Engineer: The target is a response regulator receiver domain-containing protein from Sphingobacteriaceae: MKKLIYVLEDDEDIRDILSIFFSDFDLEVKTFEDIKGFKEVMEISIPDLYILDINLPDGSGLDLADCIAAKDSTKNIPILLMSAHMNTQDISDSKFIKGFIQKPFDLYFMKEKVMELLAAS

The starting antibody Fv, numbered sequentially along each chain: VH: EVQLQQSGGELAKPGASVKMSCKSSGYDFTKYNMHWAKQAAGAGLEWIGYILPLFGATAYNAAFKGKATLAADKSSSTAYMAAAALTSEDSAVYYCARRQSSELGYWGQGTTLTVSS VL: DVLMTQAPLTLPVSLGDQASISCRSSQALVFVNGNNYLEWYLQKPGQSPALLIYKASNRYSGVPDRFSGSGSGTDFTLKISRVEAEDLGVYYCFQLLYLPFTFGGGTKLEIK

Predicted starting complex, target first:
């Protein structure tokens, strides 16, 4: 059973690294560089996991997570946030966020978190 | 054609350092993980770690943390493994291997390190 | 660390025999996508390890069809339907799901 991950990250190198890394585990990854491009497919194709950077050139990944959680079609899909500056304490109070990774991150820590979230769904 | 060509054998004194190389050709060096493994004489294989050359992202087996250092030179398509504070327990054949998607299908020929007693 | 236990340690055979090698892992090697990240290698004397099987049951390119892998979770088997002289050497299982990646201790296939 093939799992699909959406990655929203404005840094091209990080998008490339995540795509290459997850292909090692036969995961299908689709990447987006901004919120605008993400929203164009949001209602059309539903992934098994969202990975969102909080700080994006055209808005906040936190606001986007609220949008995902508000829609019946996507509200049960887990969300993993990426942040350079976020305390896990500050994020843990949010009921729609299922996990967090602080940048810079180890790719295998990322994989273990992704495994955890995909197994729970 | 993917090829991994490792540097020649090394003879070292205890306490010295060594740096061995794995030169690759036939693919985009920056887009695939390079793995390293150790095989002491008459022993099995031990995984050391990997590097992704694009950013120098690494992961290490804890047994080799502080012993081994992995590096990559994108301009020469060459991966390196350095080992420091050598002892006779570091005498082994060291292999590089490239992961293609889900499997380690390409292996170098090995570099033999001998640390004198 | 995931412990990989191979059996037997040494497997003496006659040419043409079937051979069967066991590998057990201390943790399940199945990922959420259904794949088992377990590989089999043959190391012939004086050579680098050569990949035989990946994802527990897939033959690598160029590997003869007398080699087959099976198993799931924690129990895996490599079978050789008719042993040839070129099959002699040490067989290793290897898991590449959990850090650190770990090899089994090896099984030496030799002529009795």
């Amino acid at each position: 059973m093939k799992k699909l991950i959406y990655v929203l990250e404005d840094d091209e190198d990080i998008r490339d690294i995540l795509s290459i890394f997850f292909s090692d585990f036969d995961l299908e990854v689709k990447t987006f560089e901004d919120i605008k491009g993400f929203k164009e497919v949001m209602e059309i194709s539903i992934p098994d996991l969202y990975i969102l950077d909080i700080n994006l050139p055209d808005g906040s990944g936190l606001d986007l997570a609220d949008c995902i959680a508000a829609k019946d079609s996507t509200k049960n899909i887990p969300i993993l946030l990426m942040s350079a500056h976020m305390n896990t304490q500050d994020i843990s109070d949010s009921k729609f966020i299922k996990g967090f990774i602080q940048k810079p991150f180890d790719l295998y820590f990322m994989k273990e978190k992704v495994m955890e979230l995909l197994a729970a769904s | 054609e993917v090829q991994l060509q490792q540097s020649g054998g090394e003879l070292a004194k205890p306490g010295a350092s060594v740096k061995m190389s794995c030169k690759s050709s036939g693919y985009d060096f920056t887009k695939y993980n390079m793995h390293w493994a150790k095989q002491a004489a008459g022993a099995g294989l031990e995984w050391i770690g990997y590097i992704l050359p694009l950013f120098g992202a690494t992961a290490y087996n804890a047994a080799f943390k502080g012993k081994a250092t992995l590096a990559a030179d994108k301009s020469s398509s060459t991966a390196y493994m350095a080992a420091a504070a050598l002892t006779s327990e570091d005498s082994a054949v060291y292999y590089c291997a490239r992961r293609q998607s889900s499997e380690l299908g390409y292996w170098g020929q090995g570099t033999t390190l001998t640390v004198s007693s | 660390d995931v412990l990989m236990t191979q059996a037997p340690l040494t497997l003496p055979v006659s040419l043409g025999d079937q051979a069967s090698i066991s590998c057990r892992s201390s943790q399940a090697l199945v990922f959420v996508n259904g794949n088992n990240y377990l590989e089999w290698y043959l190391q012939k004397p004086g050579q680098s390890p050569a990949l035989l099987i990946y994802k527990a049951s897939n033959r690598y390119s160029g590997v003869p069809d007398r080699f087959s892998g099976s198993g799931s979770g924690t129990d895996f088997t490599l079978k050789i339907s008719r042993v040839e002289a070129e099959d002699l050497g040490v067989y290793y299982c290897f898991q590449l799901l959990y850090l650190p990646f770990t090899f089994g201790g090896g099984t030496k296939l030799e002529i009795k």

Analyst: Every structure and binding change here is a computed prediction, not an observation.

Engineer: Take VH p.Tyr50Ile, p.Phe55Glu and p.Ser101Arg with VL p.Tyr98Val. The originals contact, respectively, target Tyr108, Asp13 and Ile17, the Ser23 backbone, and Met115. Is predicted binding worse or better?

Analyst: Far worse, with no reliable pose. Glutamate may be repelled by target Asp13, but four simultaneous swaps obscure the cause.

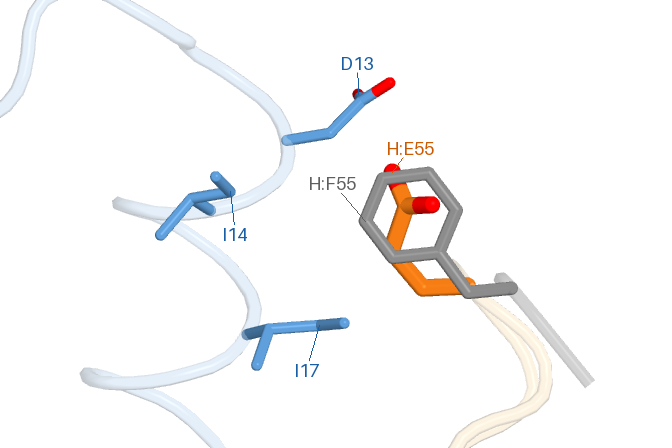
VH p.Phe55Glu near target Asp13, Ile14 and Ile17, with the old side chain gray, the new orange and the target blue. Throughout, dashed lines are the polar contacts of just the one model drawn; only those that persist from model to model count as bonds in the text.

Engineer: VH Ser101 hydrogen-bonds to the target's Ser23 backbone, and VL Leu99 rests against target Tyr108. Is VH p.Ser101Gly with VL p.Leu99Ile a predicted improvement?

Analyst: No, a step backward, and its placement is uncertain. Glycine may loosen the loop, or isoleucine's earlier branching may fit poorly.

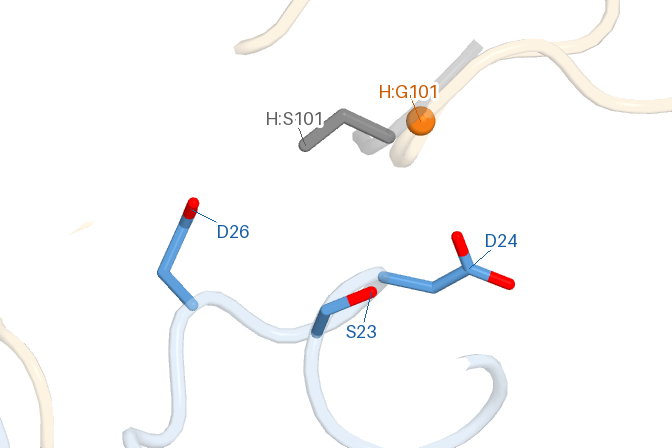
VH p.Ser101Gly near target Ser23, Asp24 and Asp26.

Engineer: VH Leu52 lies against target Ile17. If the incumbent acquires VH p.Leu52Asp, which way does modelled binding move?

Analyst: Sharply downward, with no dependable pose. A carboxylate against a hydrophobic side chain probably sheds water without gaining a partner.

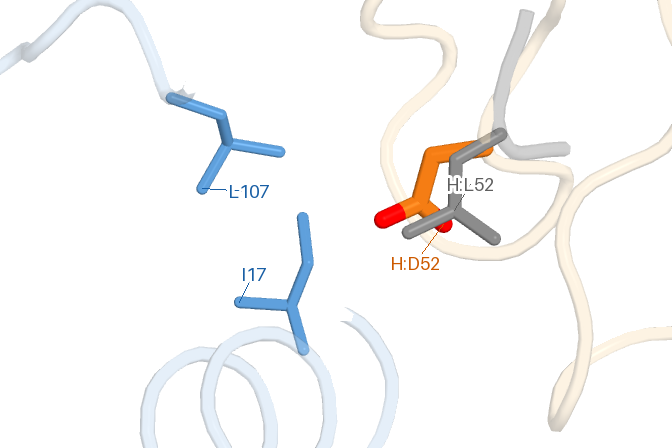
VH p.Leu52Asp near target Ile17 and Leu107.

Engineer: VH Phe55 covers target Asp13 and Ile17, while VH Arg99 salt-bridges target Asp24 and hydrogen-bonds to its backbone. Should VH p.Phe55Tyr with p.Arg99Tyr hold the target more firmly?

Analyst: No, far less firmly in the prediction, and no pose is convincing. Losing the charge pair is plausibly costly, though the added hydroxyl at VH 55 could contribute.

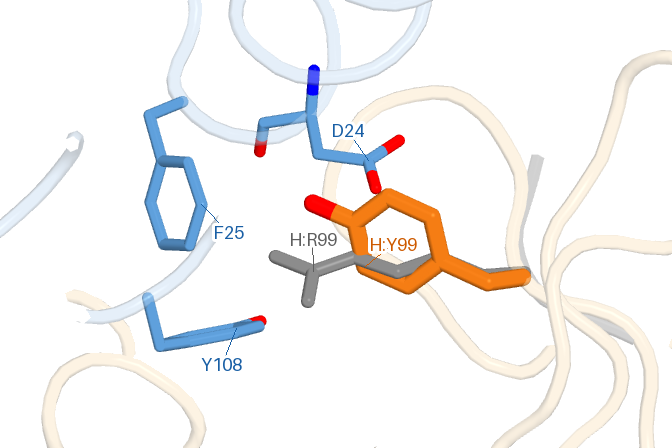
VH p.Arg99Tyr overlaid near target Asp24, Phe25 and Tyr108.

Engineer: VL Asn33 hydrogen-bonds to the target's Phe25 backbone, and VL Leu99 meets target Tyr108. Is computed binding worse or better with VL p.Asn33Ile and p.Leu99Val?

Analyst: Much worse, without a trustworthy pose. Isoleucine's side chain cannot hydrogen-bond and valine has less reach, so either could be responsible.

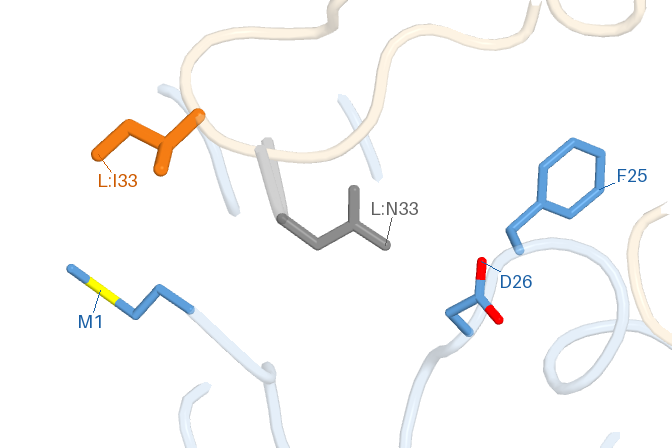
VL p.Asn33Ile overlaid near target Met1, Phe25 and Asp26.

Engineer: VH Tyr50 leans on target Tyr108. Is VH p.Tyr50Phe predicted to improve on the incumbent?

Analyst: No, it is a large step backward, and the pose is unresolved. Only the hydroxyl goes, suggesting that it matters, although the ring contact doesn't explain why.

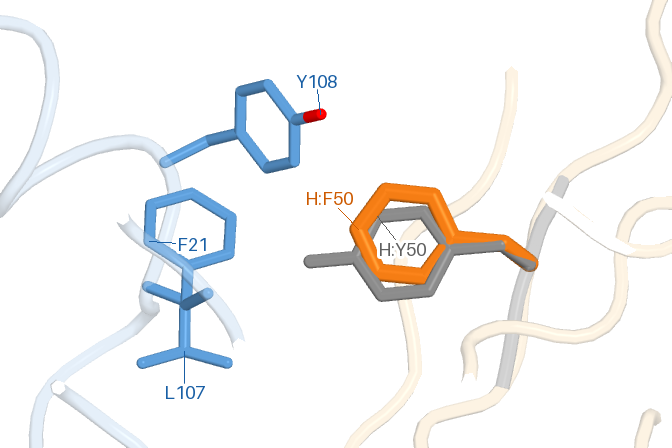
VH p.Tyr50Phe overlaid near target Phe21, Leu107 and Tyr108.

Engineer: VH Asn33 hydrogen-bonds to target Asp24. Where does predicted binding go with VH p.Asn33Leu?

Analyst: Strongly upward, so this mutant becomes the incumbent. Leucine nestles against target Leu107 and Tyr108, and the pose shifts. VH Lys31 gains a salt bridge to target Asp13, while VH Phe55 leaves target Asp13 and Ile17, and VH Arg99 loses its backbone bond. Hydrophobic burial in the new pose apparently outweighs the lost hydrogen bonds.

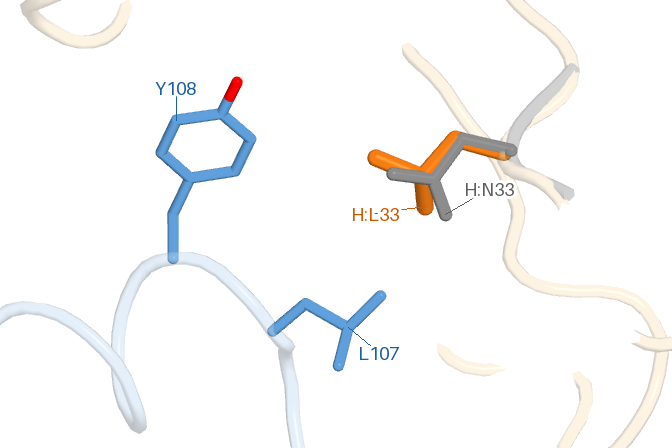
VH p.Asn33Leu near target Leu107 and Tyr108, with the old binder overlaid on the new pose.

Engineer: Now VH Lys31 pairs with target Asp13 and Asp16, VH Phe55 touches target Ile14, Pro104 and Phe105, VH Arg99 lacks a steady partner, and VL Asn35 hydrogen-bonds to target Asp26. Is a firmer hold expected from VH p.Lys31Trp, p.Phe55Ile and p.Arg99Met with VL p.Asn35Arg?

Analyst: No, a much weaker one, with no credible pose. Tryptophan forfeits the salt bridges, a likely cost that cannot be separated from the other swaps.

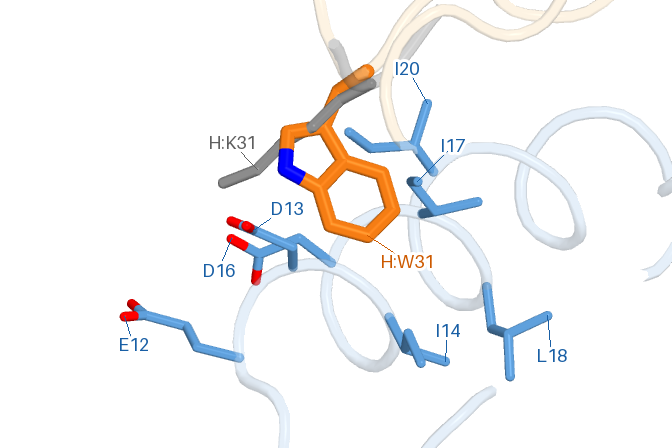
VH p.Lys31Trp overlaid near target Asp13, Asp16 and Ile17.

Engineer: Consider VH p.Thr30Phe, p.Leu52Asn and p.Ser102Gly with VL p.Asn33Phe. In order, the originals graze target Ile17, press on target Ile17 and Leu107, hydrogen-bond through the main chain to target Asp24, and bond to the target's Phe25 backbone. Worse or better in the model?

Analyst: Far worse, and it finds no secure placement. A polar group again meets the target's hydrophobic patch, and VL 33 loses its amide. Both may hurt.

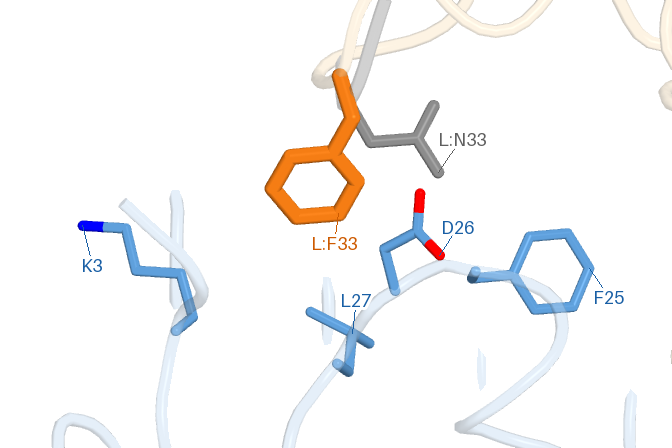
VL p.Asn33Phe overlaid near target Phe25, Asp26 and Leu27.

Engineer: VH Leu52 and Ser102 keep those contacts, while VL Leu96 brushes target Tyr108 and VL Phe101 packs against it. Is VH p.Leu52Glu and p.Ser102Gly with VL p.Leu96Val and p.Phe101Asn a predicted improvement?

Analyst: No, a major setback, with the pose in doubt. Glutamate may repeat aspartate's problem at VH 52, and the VL swaps remove hydrophobic surface.

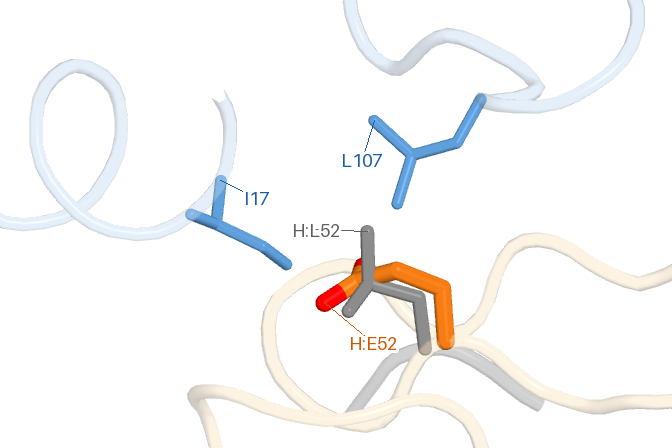
VH p.Leu52Glu near target Ile17 and Leu107.

Engineer: VH Leu33 contacts target Leu107 and Tyr108, and VL Phe31 contacts target Phe25 and Met115. Which way does computed binding move with VH p.Leu33Met and VL p.Phe31Leu?

Analyst: Steeply downward. Methionine trades target Leu107 for Phe21, the VL leucine keeps both partners, and VH Tyr50 stops packing on target Asp106. Methionine's flexibility or the missing ring may cost something, but these contacts hardly explain so large a drop.

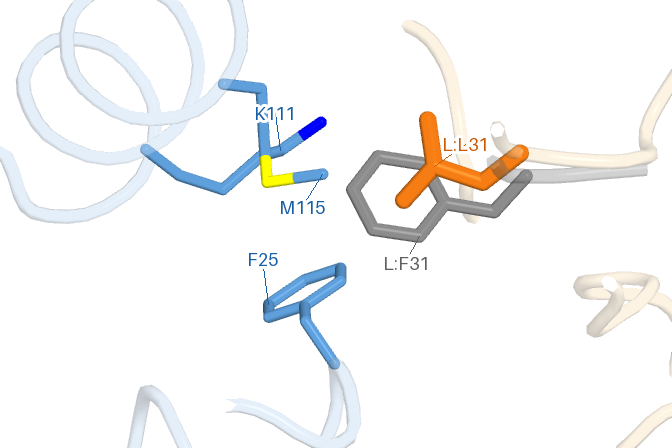
VL p.Phe31Leu near target Phe25, Lys111 and Met115.

Engineer: VH Leu54 sits against target Asp13 and Ile17, and VH Ser101 now only skims target Asp24. Should VH p.Leu54Thr with p.Ser101Pro bind more firmly?

Analyst: Yes, more firmly in the prediction, and both swaps carry forward. Threonine keeps target Ile17, and proline lightly touches target Ile20 and Asp24. VL Asn33 gains a hydrogen bond to target Asp26 and VL Lys55 a salt bridge to target Asp24, though VH Lys31 and Leu33 each lose a packing contact. Proline may stiffen the loop, or threonine may better suit the acidic neighborhood.

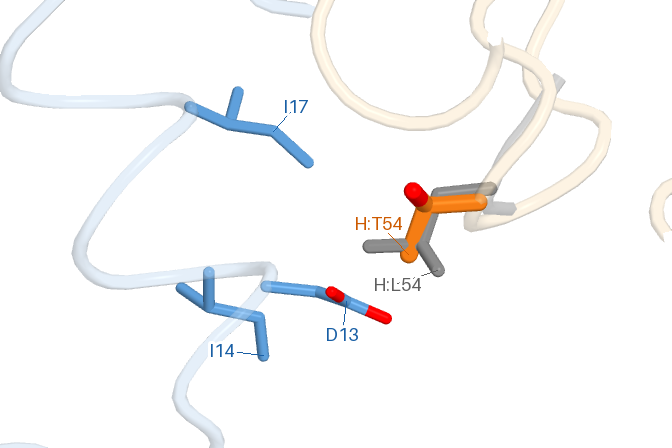
VH p.Leu54Thr near target Asp13, Ile14 and Ile17.

Engineer: VH Tyr32 rests on target Ile20, and VH Leu52 on target Ile17 and Leu107. Is modelled binding worse or better with VH p.Tyr32Phe and p.Leu52Ser?

Analyst: Much worse, with no reliable pose. Every polar replacement at VH 52 fares badly, which points to serine, although the lost tyrosine hydroxyl may also count.

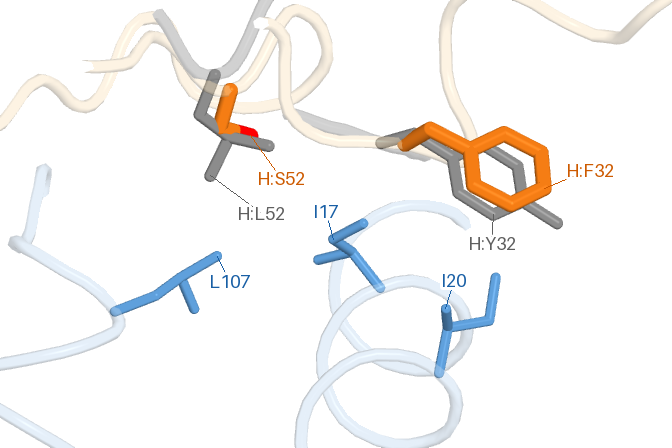
VH p.Leu52Ser and p.Tyr32Phe near target Ile17, Ile20 and Leu107.

Engineer: Take VH p.Ala57Ile with VL p.Tyr37Leu, p.Leu96Phe and p.Phe101Leu. The alanine grazes target Phe105, and the tyrosine contacts target Phe25 and the Asp24 backbone. The leucine brushes target Tyr108, where the phenylalanine packs. Is this a predicted improvement?

Analyst: Yes, and it becomes the incumbent. VH Ile57 spans target Pro104, Phe105 and Asp106. VL Phe96 packs against target Asp24 and Phe25, its backbone bonding to target Tyr108. VL Leu37 keeps target Phe25 but loses the hydrogen bond, and VL Leu101 keeps target Tyr108. Elsewhere, VH Leu33 reaches target Phe21, while VH Phe55 leaves target Phe105. The smaller leucines may make room for the new ring, but no swap earns individual credit.

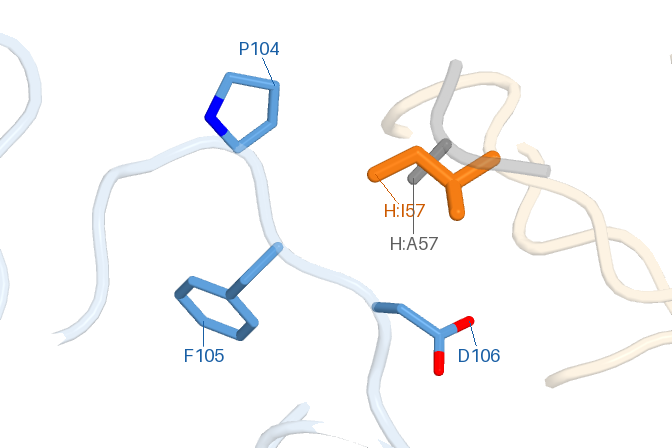
VH p.Ala57Ile near target Pro104, Phe105 and Asp106.

Engineer: VH Tyr50 now hydrogen-bonds to target Asp106 and leans on Tyr108. VL Tyr98 just skirts target Lys111, Glu112 and Met115. Where does predicted binding go with VH p.Tyr50Gly and VL p.Tyr98Met?

Analyst: Far downward. Glycine makes no lasting contact, and methionine only grazes target Lys111. VL Phe96 loses its backbone bond, and VL Leu97 leaves target Phe25 and Met115. Losing VH Tyr50 is the likelier cause, since even phenylalanine there scores poorly.

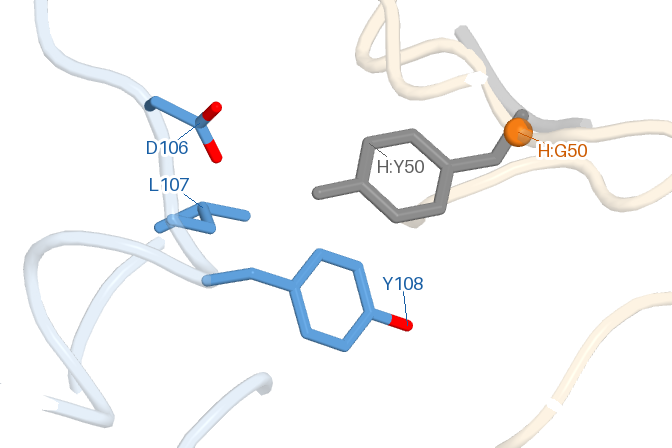
VH p.Tyr50Gly near target Asp106, Leu107 and Tyr108.

Engineer: VH Gln100 lies against target Phe21 and Asp24. Is VH p.Gln100Tyr expected to hold the target more firmly?

Analyst: No, about as firmly, so the incumbent stays. Tyrosine contacts target Ile20 instead, while VH Pro101 settles against target Ser23 and Asp24. The gains and losses seem to cancel.

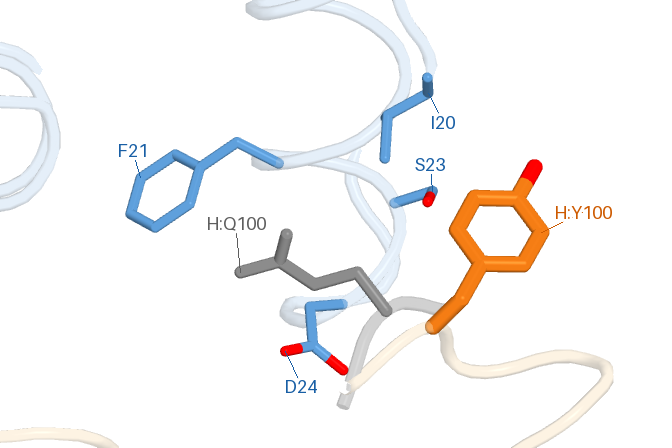
VH p.Gln100Tyr near target Ile20, Phe21, Ser23 and Asp24.

Engineer: Which design is best overall?

Analyst: The one with VH p.Asn33Leu, p.Leu54Thr, p.Ala57Ile and p.Ser101Pro, plus VL p.Tyr37Leu, p.Leu96Phe and p.Phe101Leu. It has a confidently modelled interface and is predicted to bind far better than the start: VH: EVQLQQSGGELAKPGASVKMSCKSSGYDFTKYLMHWAKQAAGAGLEWIGYILPTFGITAYNAAFKGKATLAADKSSSTAYMAAAALTSEDSAVYYCARRQPSELGYWGQGTTLTVSS VL: DVLMTQAPLTLPVSLGDQASISCRSSQALVFVNGNNLLEWYLQKPGQSPALLIYKASNRYSGVPDRFSGSGSGTDFTLKISRVEAEDLGVYYCFQFLYLPLTFGGGTKLEIK

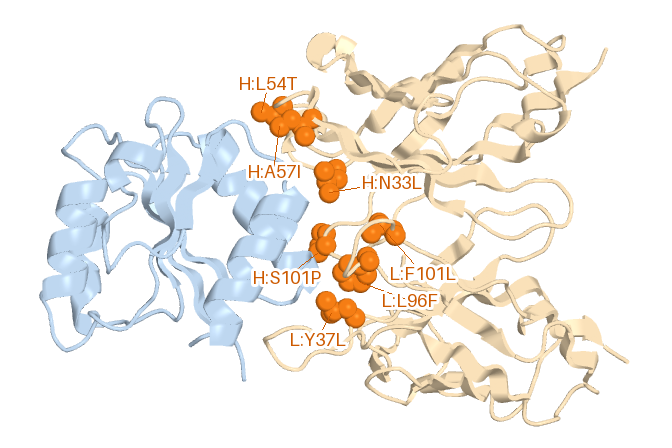
The final complex, with the target pale blue, the binder pale orange and side chains that differ from the start as orange spheres.

Engineer: What does this target want from a binder?

Analyst: The predictions favor hydrophobic packing with polar partners around it. Leucines at VH 33 and 52 cover target Ile17, Phe21 and Leu107, and VH Tyr50 supplies both a ring for target Tyr108 and a hydroxyl for Asp106. These positions have the clearest support, from single swaps.

With less direct evidence, the predictions favor nonpolar side chains at VH 57 for the target's Pro104 loop, and at VL 31, 37, 96 and 101 around target Phe25 and Tyr108. The target's aspartates 13, 16, 24 and 26 pair with positive charges at VH Lys31, VH Arg99 and VL Lys55, while VL Asn33 and Asn35 provide hydrogen bonds.

Avoid polar or charged residues at VH 52, keep the hydroxyl at VH 50, and be wary of trading those charges and amides for hydrophobic bulk.